Mutations in a minibinder designed against an AraC/XylS-type helix-turn-helix protein

The target is an HTH AraC/XylS-type domain-containing protein from Pseudomonas syringae group genomosp. 3.

Target sequence: MTRDGYRDKGIVRAIEWLKLHYDEPLHVAQLAQLSGMASSTLHHNFRKLTGTSPVQYQKSLRLQAARSLMLTERVDVNTAALRVGYESVAQFGREYARRFGAPPSRDIRYARETGGRRD

Starting binder, 65 residues: MRREAFEELKRRYAESGGDSEARVTALRDAYRMRRAVKQAADGQSPEARRLKAELREFISSLERQ

Predicted structure:
Amino acid sequence: MTRDGYRDKGIVRAIEWLKLHYDEPLHVAQLAQLSGMASSTLHHNFRKLTGTSPVQYQKSLRLQAARSLMLTERVDVNTAALRVGYESVAQFGREYARRFGAPPSRDIRYARETGGRRD
Amino acid sequence: MRREAFEELKRRYAESGGDSEARVTALRDAYRMRRAVKQAADGQSPEARRLKAELREFISSLERQ
Repeated sequence: MTRDGYRDKGIVRAIEWLKLHYDEPLHVAQLAQLSGMASSTLHHNFRKLTGTSPVQYQKSLRLQAARSLMLTERVDVNTAALRVGYESVAQFGREYARRFGAPPSRDIRYARETGGRRD
Repeated sequence: MRREAFEELKRRYAESGGDSEARVTALRDAYRMRRAVKQAADGQSPEARRLKAELREFISSLERQ
């Protein structure tokens, strides 16, 4: 296995771990160990493969999961934010709006009217 | 230690009268505690599994309010 192929497999393991554990605090050293590389190397290779940082990747997973919870399980905004790992509901709302273009309540109403499509 | 923290969380919530702000605080603390148990070295032990189940039930009760 080439060194690049070895590192790609390490980043895939990191992504898989994040998809299962996005609601937990992110410990970059533990993620690096799982990937078989040092923390600085993890950050470089993660961005090279995914276009973003592990922290930003986790935020995207959390926001998408919260949106799904509100749409499918009809949980309120506070519950969705806390369940996916935010400790500040206010911060969740700001980051949600930045990601989806509207505050959570408005986005969910719009999504139900358009079947989840965003143009 | 973790058991004691969970019992104190439940006691504090019960004493608060359960208003909206107390509910949000209790949910935040309960989720944080459940994650800590999941990440612990003994997170698969019978004791940890029982605590996680109790936390899930407590969280569900708060979510229904």

The target's site includes helical residues Asn78, Thr79, Leu82 and Arg83 and loop residues Asp23, Glu24, Pro25, His27, Asp76 and Glu87. The binder faces it mainly with helix 2. All structures, and all judgments of whether binding rises, falls or holds, are computed rather than measured. Each variant is made from and compared with the reference, the best design so far, initially the starting binder. Mutations always refer to the binder.

(1) Binder Lys38, in helix 2, forms a salt bridge with target Glu24. K38E is a predicted loss for binding. The variant cannot be placed reliably on the target, probably because a carboxylate is repelled by the acidic loop that attracted lysine.

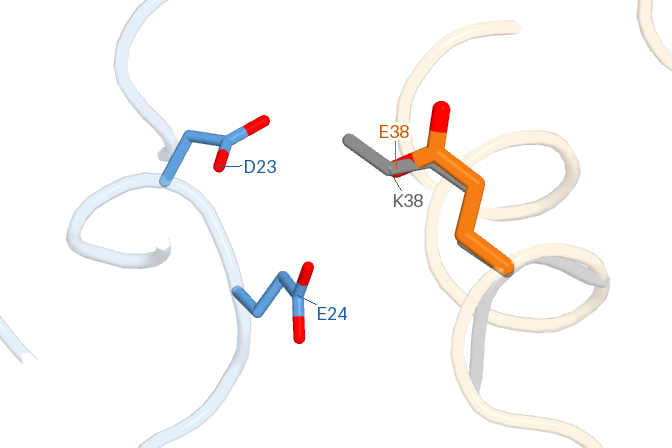
K38E overlaid on the reference pose, with the old side chain gray, the new one orange and target Asp23 and Glu24 blue. Each close-up shows one of several predicted models, with close polar atoms joined by dashes; the discussion ignores those that don't recur across predictions.

(2) R28K+R32I changes two helix 2 arginines. Arg28 lies against target Leu82 and Glu87 and hydrogen-bonds to the Glu87 backbone, while Arg32 forms a salt bridge with Glu87. Predicted affinity decreases, and the binding geometry becomes uncertain. Lysine offers fewer hydrogen-bonding options and isoleucine has no charge, so either could loosen the hold on Glu87.

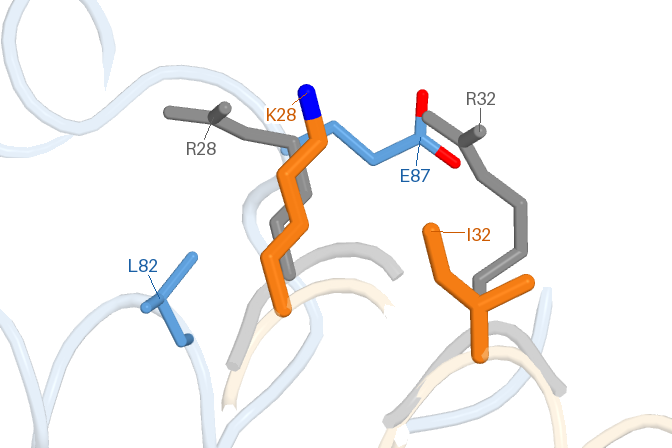
R28K+R32I with target Leu82 and Glu87.

(3) R28N alters Arg28 alone, with its contacts to target Leu82 and Glu87. This binder is predicted to underperform the reference, and no dependable pose emerges. Asparagine is probably too short to span both residues as arginine does.

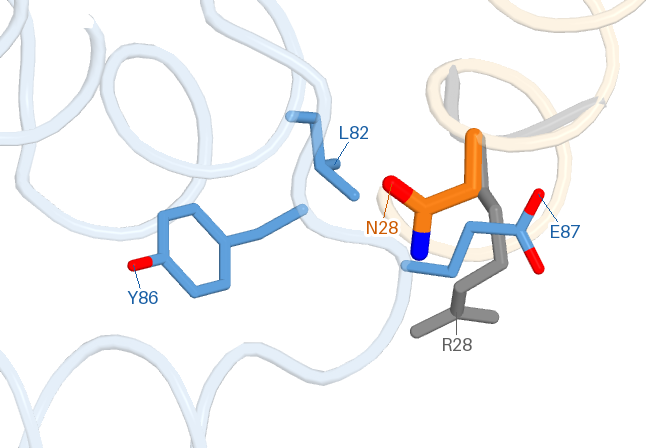
R28N overlaid on the reference pose, with target Leu82, Tyr86 and Glu87.

(4) In helix 2, Arg23 pairs with target Asp76 and hydrogen-bonds to Thr79, while Tyr31 rests on Leu82 and Arg83 and hydrogen-bonds to the latter. R23L+Y31F is a computed loss for binding, with no trustworthy placement. Both mutations remove polar groups that engaged the target, and either may be responsible.

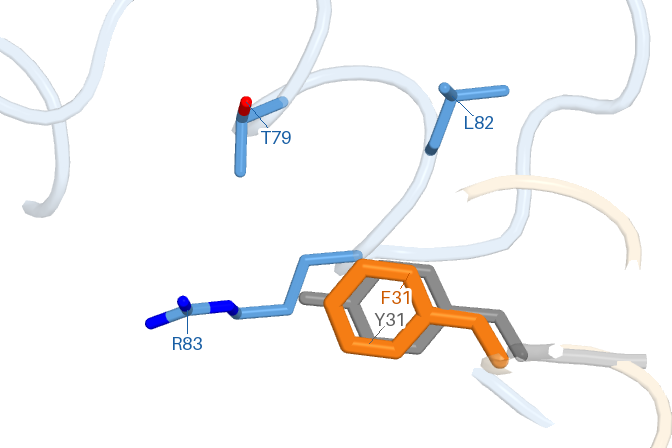
Y31F with target Thr79, Leu82 and Arg83.

(5) R23K+E63D changes Arg23, the partner of target Asp76 and Thr79, and helix 3 Glu63, which contacts Thr79 and forms a salt bridge with Arg83. Modelled affinity falls, and the pose is unresolved. Both charges are preserved, suggesting that reach or shape matters at one or both positions.

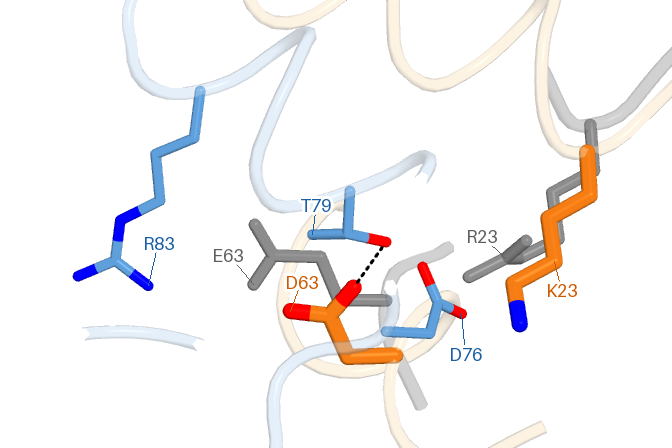
R23K+E63D with target Asp76, Thr79 and Arg83.

(6) V37T replaces a helix 2 valine that makes no persistent target contact. The variant is predicted to outperform the reference and takes its place. Threonine, similar in size but more polar, also stays clear of the target, so contacts do not explain the gain.

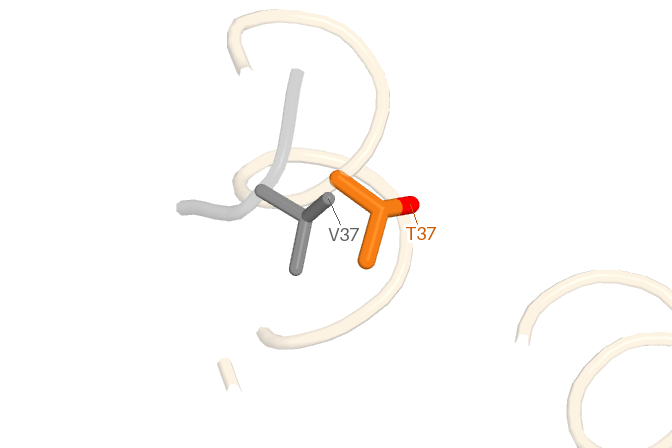
V37T, with no target residue near enough to draw.

(7) In the new reference, Lys38 only grazes target Asp23 and Glu24. K38F is a large predicted loss for binding and leaves the placement in doubt. A bulky, uncharged ring probably suits this acidic loop poorly, whereas lysine can attract it even without close contact.

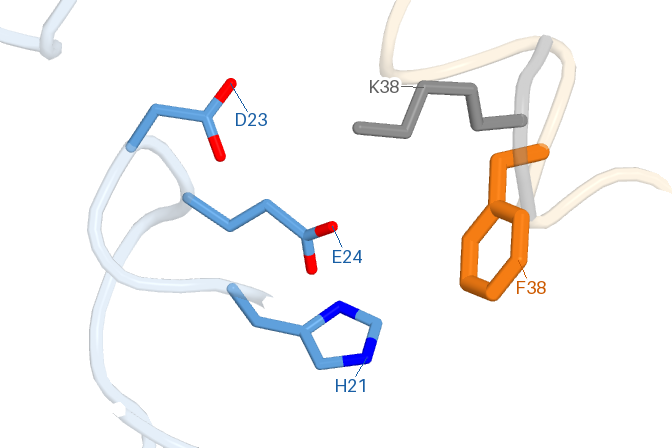
K38F overlaid on the reference pose, with target His21, Asp23 and Glu24.

(8) R50A truncates a helix 3 arginine with no steady partner on the target. Computed affinity roughly matches the reference. Alanine makes no lasting contact either, consistent with a position outside the interface, and the mutation is not kept.

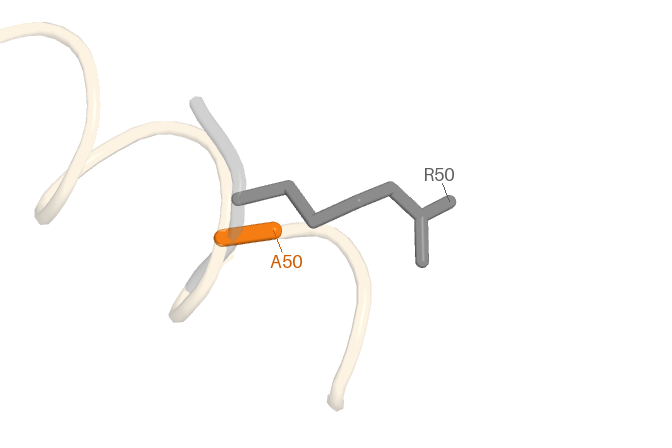
R50A, with no target residue near enough to draw.

(9) E63D, now alone, shortens the binder glutamate that contacts target Thr79 and pairs with Arg83. This binder is predicted to underperform the reference by a wide margin and has no reliable pose. With one methylene fewer, aspartate likely struggles to reach Arg83. This mutation could account for the decline in variant 5, leaving the effect of R23K unknown.

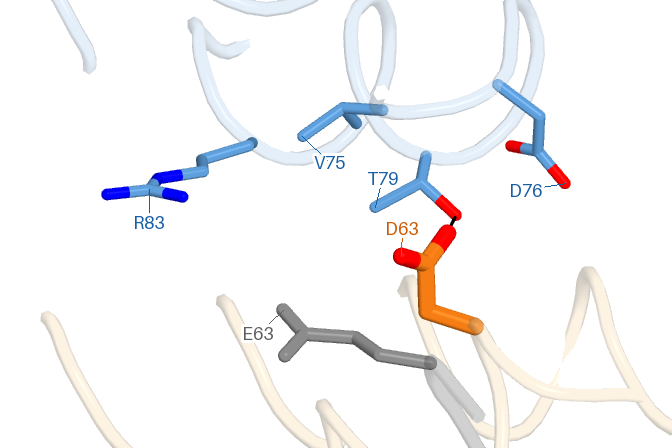
E63D with target Val75, Asp76, Thr79 and Arg83.

(10) Neither Ser20 in helix 2 nor Ser60 in helix 3 consistently touches the target. S20E+S60E is a large predicted gain for binding and becomes the reference. Glu20 hydrogen-bonds to target Asn78, despite lying near the like-charged Asp76, and binder Val24 gains contact with target Leu82. Glu60 finds no steady partner. The new hydrogen bond is a plausible cause, but the pair does not separate the two contributions.

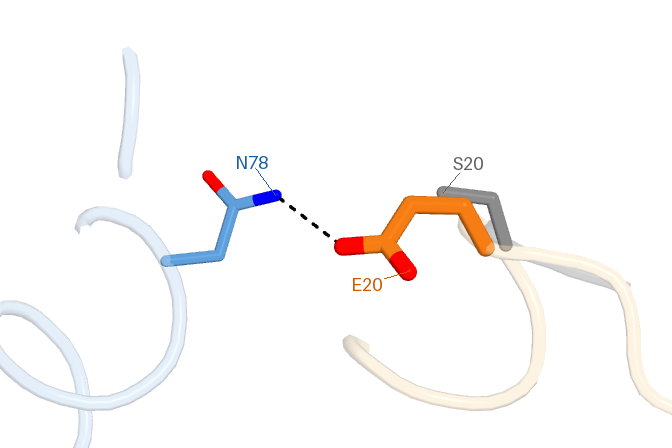
S20E with target Asn78.

(11) E20N replaces the binder glutamate that bonds to target Asn78 beside Asp76. Predicted affinity drops sharply. Asn20 only brushes Asn78, and binder Val24 loses contact with target Leu82. Glutamate's longer reach and stronger hydrogen-bond acceptor apparently outweigh any repulsion from Asp76. This supports a role for Glu20, although Glu60 remains untested alone.

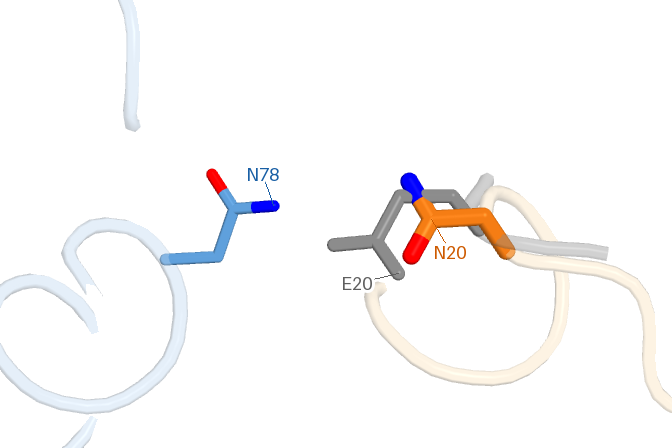
E20N with target Asn78.

(12) E15A removes a helix 1 carboxylate that has no sustained contact with the target. The variant is predicted to bind about as well as the reference and is not carried forward. Ala15 also lies away from the site, which likely explains the tolerance.

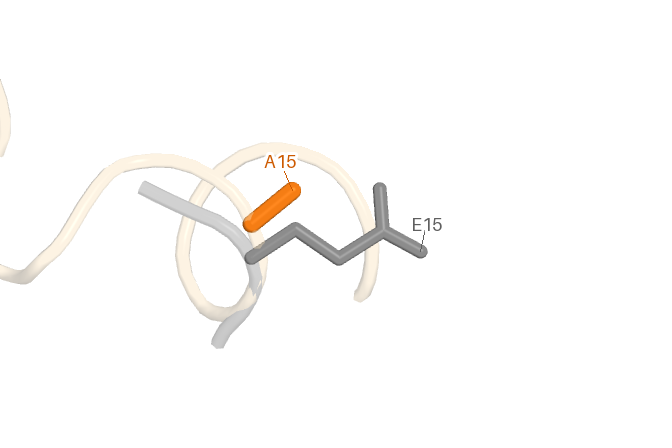
E15A, with no target residue near enough to draw.

(13) Arg34, in helix 2, makes only marginal contact with target Arg83. R34L is a computed gain for binding and becomes the reference. Leu34 has no steady target contact, but binder Gln39 gains hydrogen bonds to target His27 and the Pro25 backbone, while binder Val24 leaves target Leu82. Removing a positive charge near Arg83 may relieve repulsion and let the helix settle toward the loop.

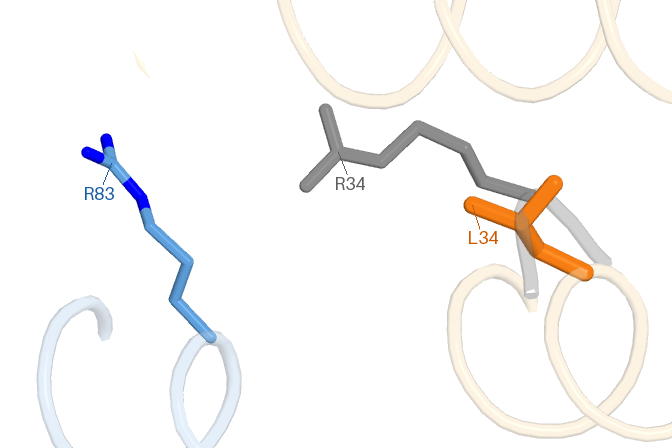
R34L with target Arg83.

(14) E20R reverses the charge of Glu20, which still bonds to target Asn78 near Asp76. Modelled affinity decreases. Arg20 finds no stable partner, and binder Arg23 loses its bonds to target Asp76 and Thr79. As with asparagine, the lost bond to Asn78 probably matters, and the added positive charge may also disturb Arg23.

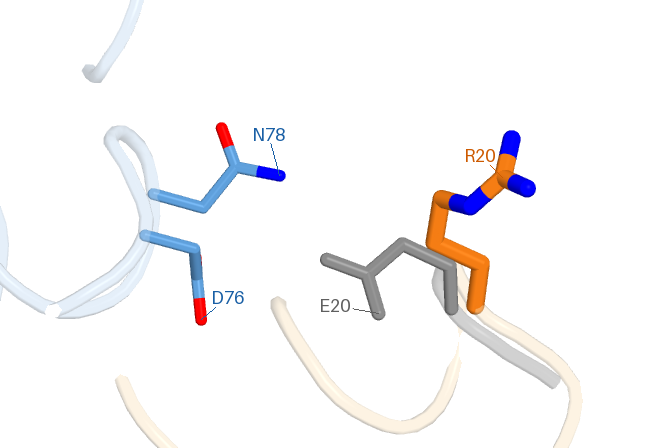
E20R with target Asp76 and Asn78.

(15) Q39L replaces the helix 2 glutamine that lies against target Glu24 and hydrogen-bonds to Glu24, His27 and the Pro25 backbone. This binder is predicted to underperform the reference. Leu39 makes no lasting contact, and binder Arg35 no longer rests against target Glu24. Leucine cannot reproduce the amide's hydrogen bonds, which likely secure this end of the interface.

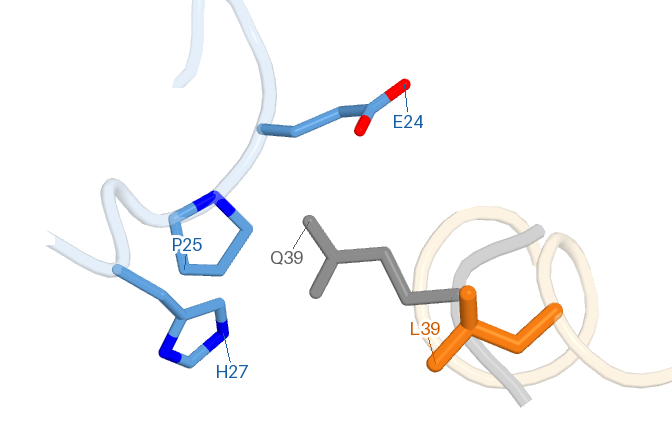
Q39L with target Glu24, Pro25 and His27.

(16) In the current reference, binder Lys38 again forms a salt bridge with target Glu24. K38M is a predicted loss for binding. Met38 scarcely reaches Glu24. Methionine resembles lysine in length and flexibility, so this result, like those for glutamate and phenylalanine, points to the positive charge as the useful feature.

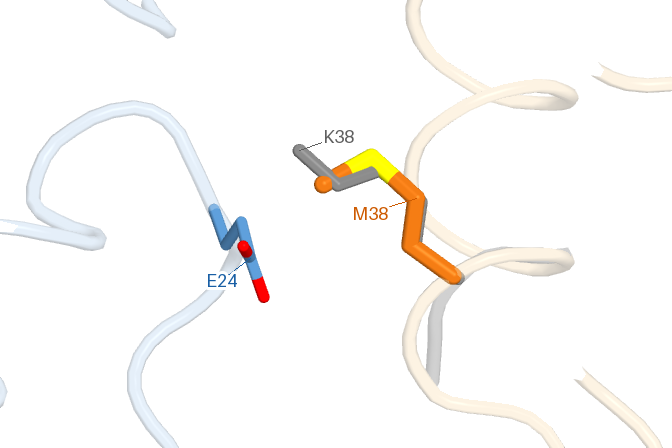
K38M with target Glu24.

The best design overall is variant 13, which carries S20E+R34L+V37T+S60E. It has a confidently modelled interface and is predicted to bind far better than the starting binder.

Final sequence: MRREAFEELKRRYAESGGDEEARVTALRDAYRMLRATKQAADGQSPEARRLKAELREFIESLERQ

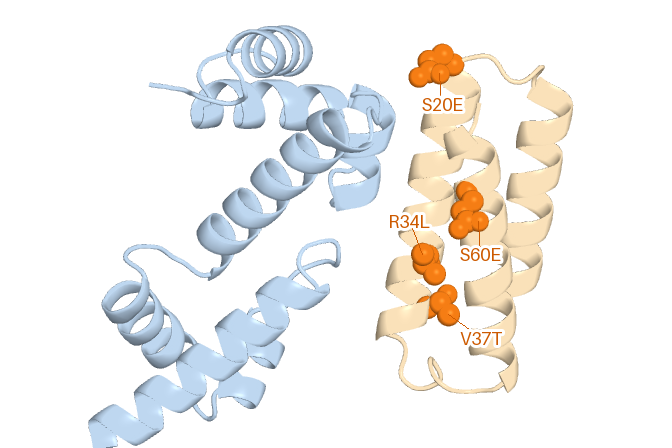
The final complex, with the target pale blue, the binder pale orange and side chains that differ from the start as orange spheres.

Against this target, the predictions favor long, polar side chains around a small hydrophobic center. At the target's acidic loop, they favor a positive charge at binder position 38 for Glu24 and a glutamine at 39 for Glu24, Pro25 and His27. They also favor the full reach of binder Glu20 toward target Asn78, Glu63 toward Arg83, and Arg28 across Leu82 and Glu87. Leu34 and Thr37 are preferred without steadily touching the target, and positions 15 and 50 tolerate alanine.

Other binder residues hold contacts in the final model but were not varied individually. Leu27 and Tyr31 cover target Leu82, and Val24 lies against Asn78. Arg23 pairs with target Asp76, Arg32 with Glu87, and Arg35 with Asp23 while also bonding to the target backbone. The predictions argue against shortening the side chains at binder positions 20, 28 and 63, reversing the charge at 20 or 38, and putting hydrophobic residues at 38 or 39.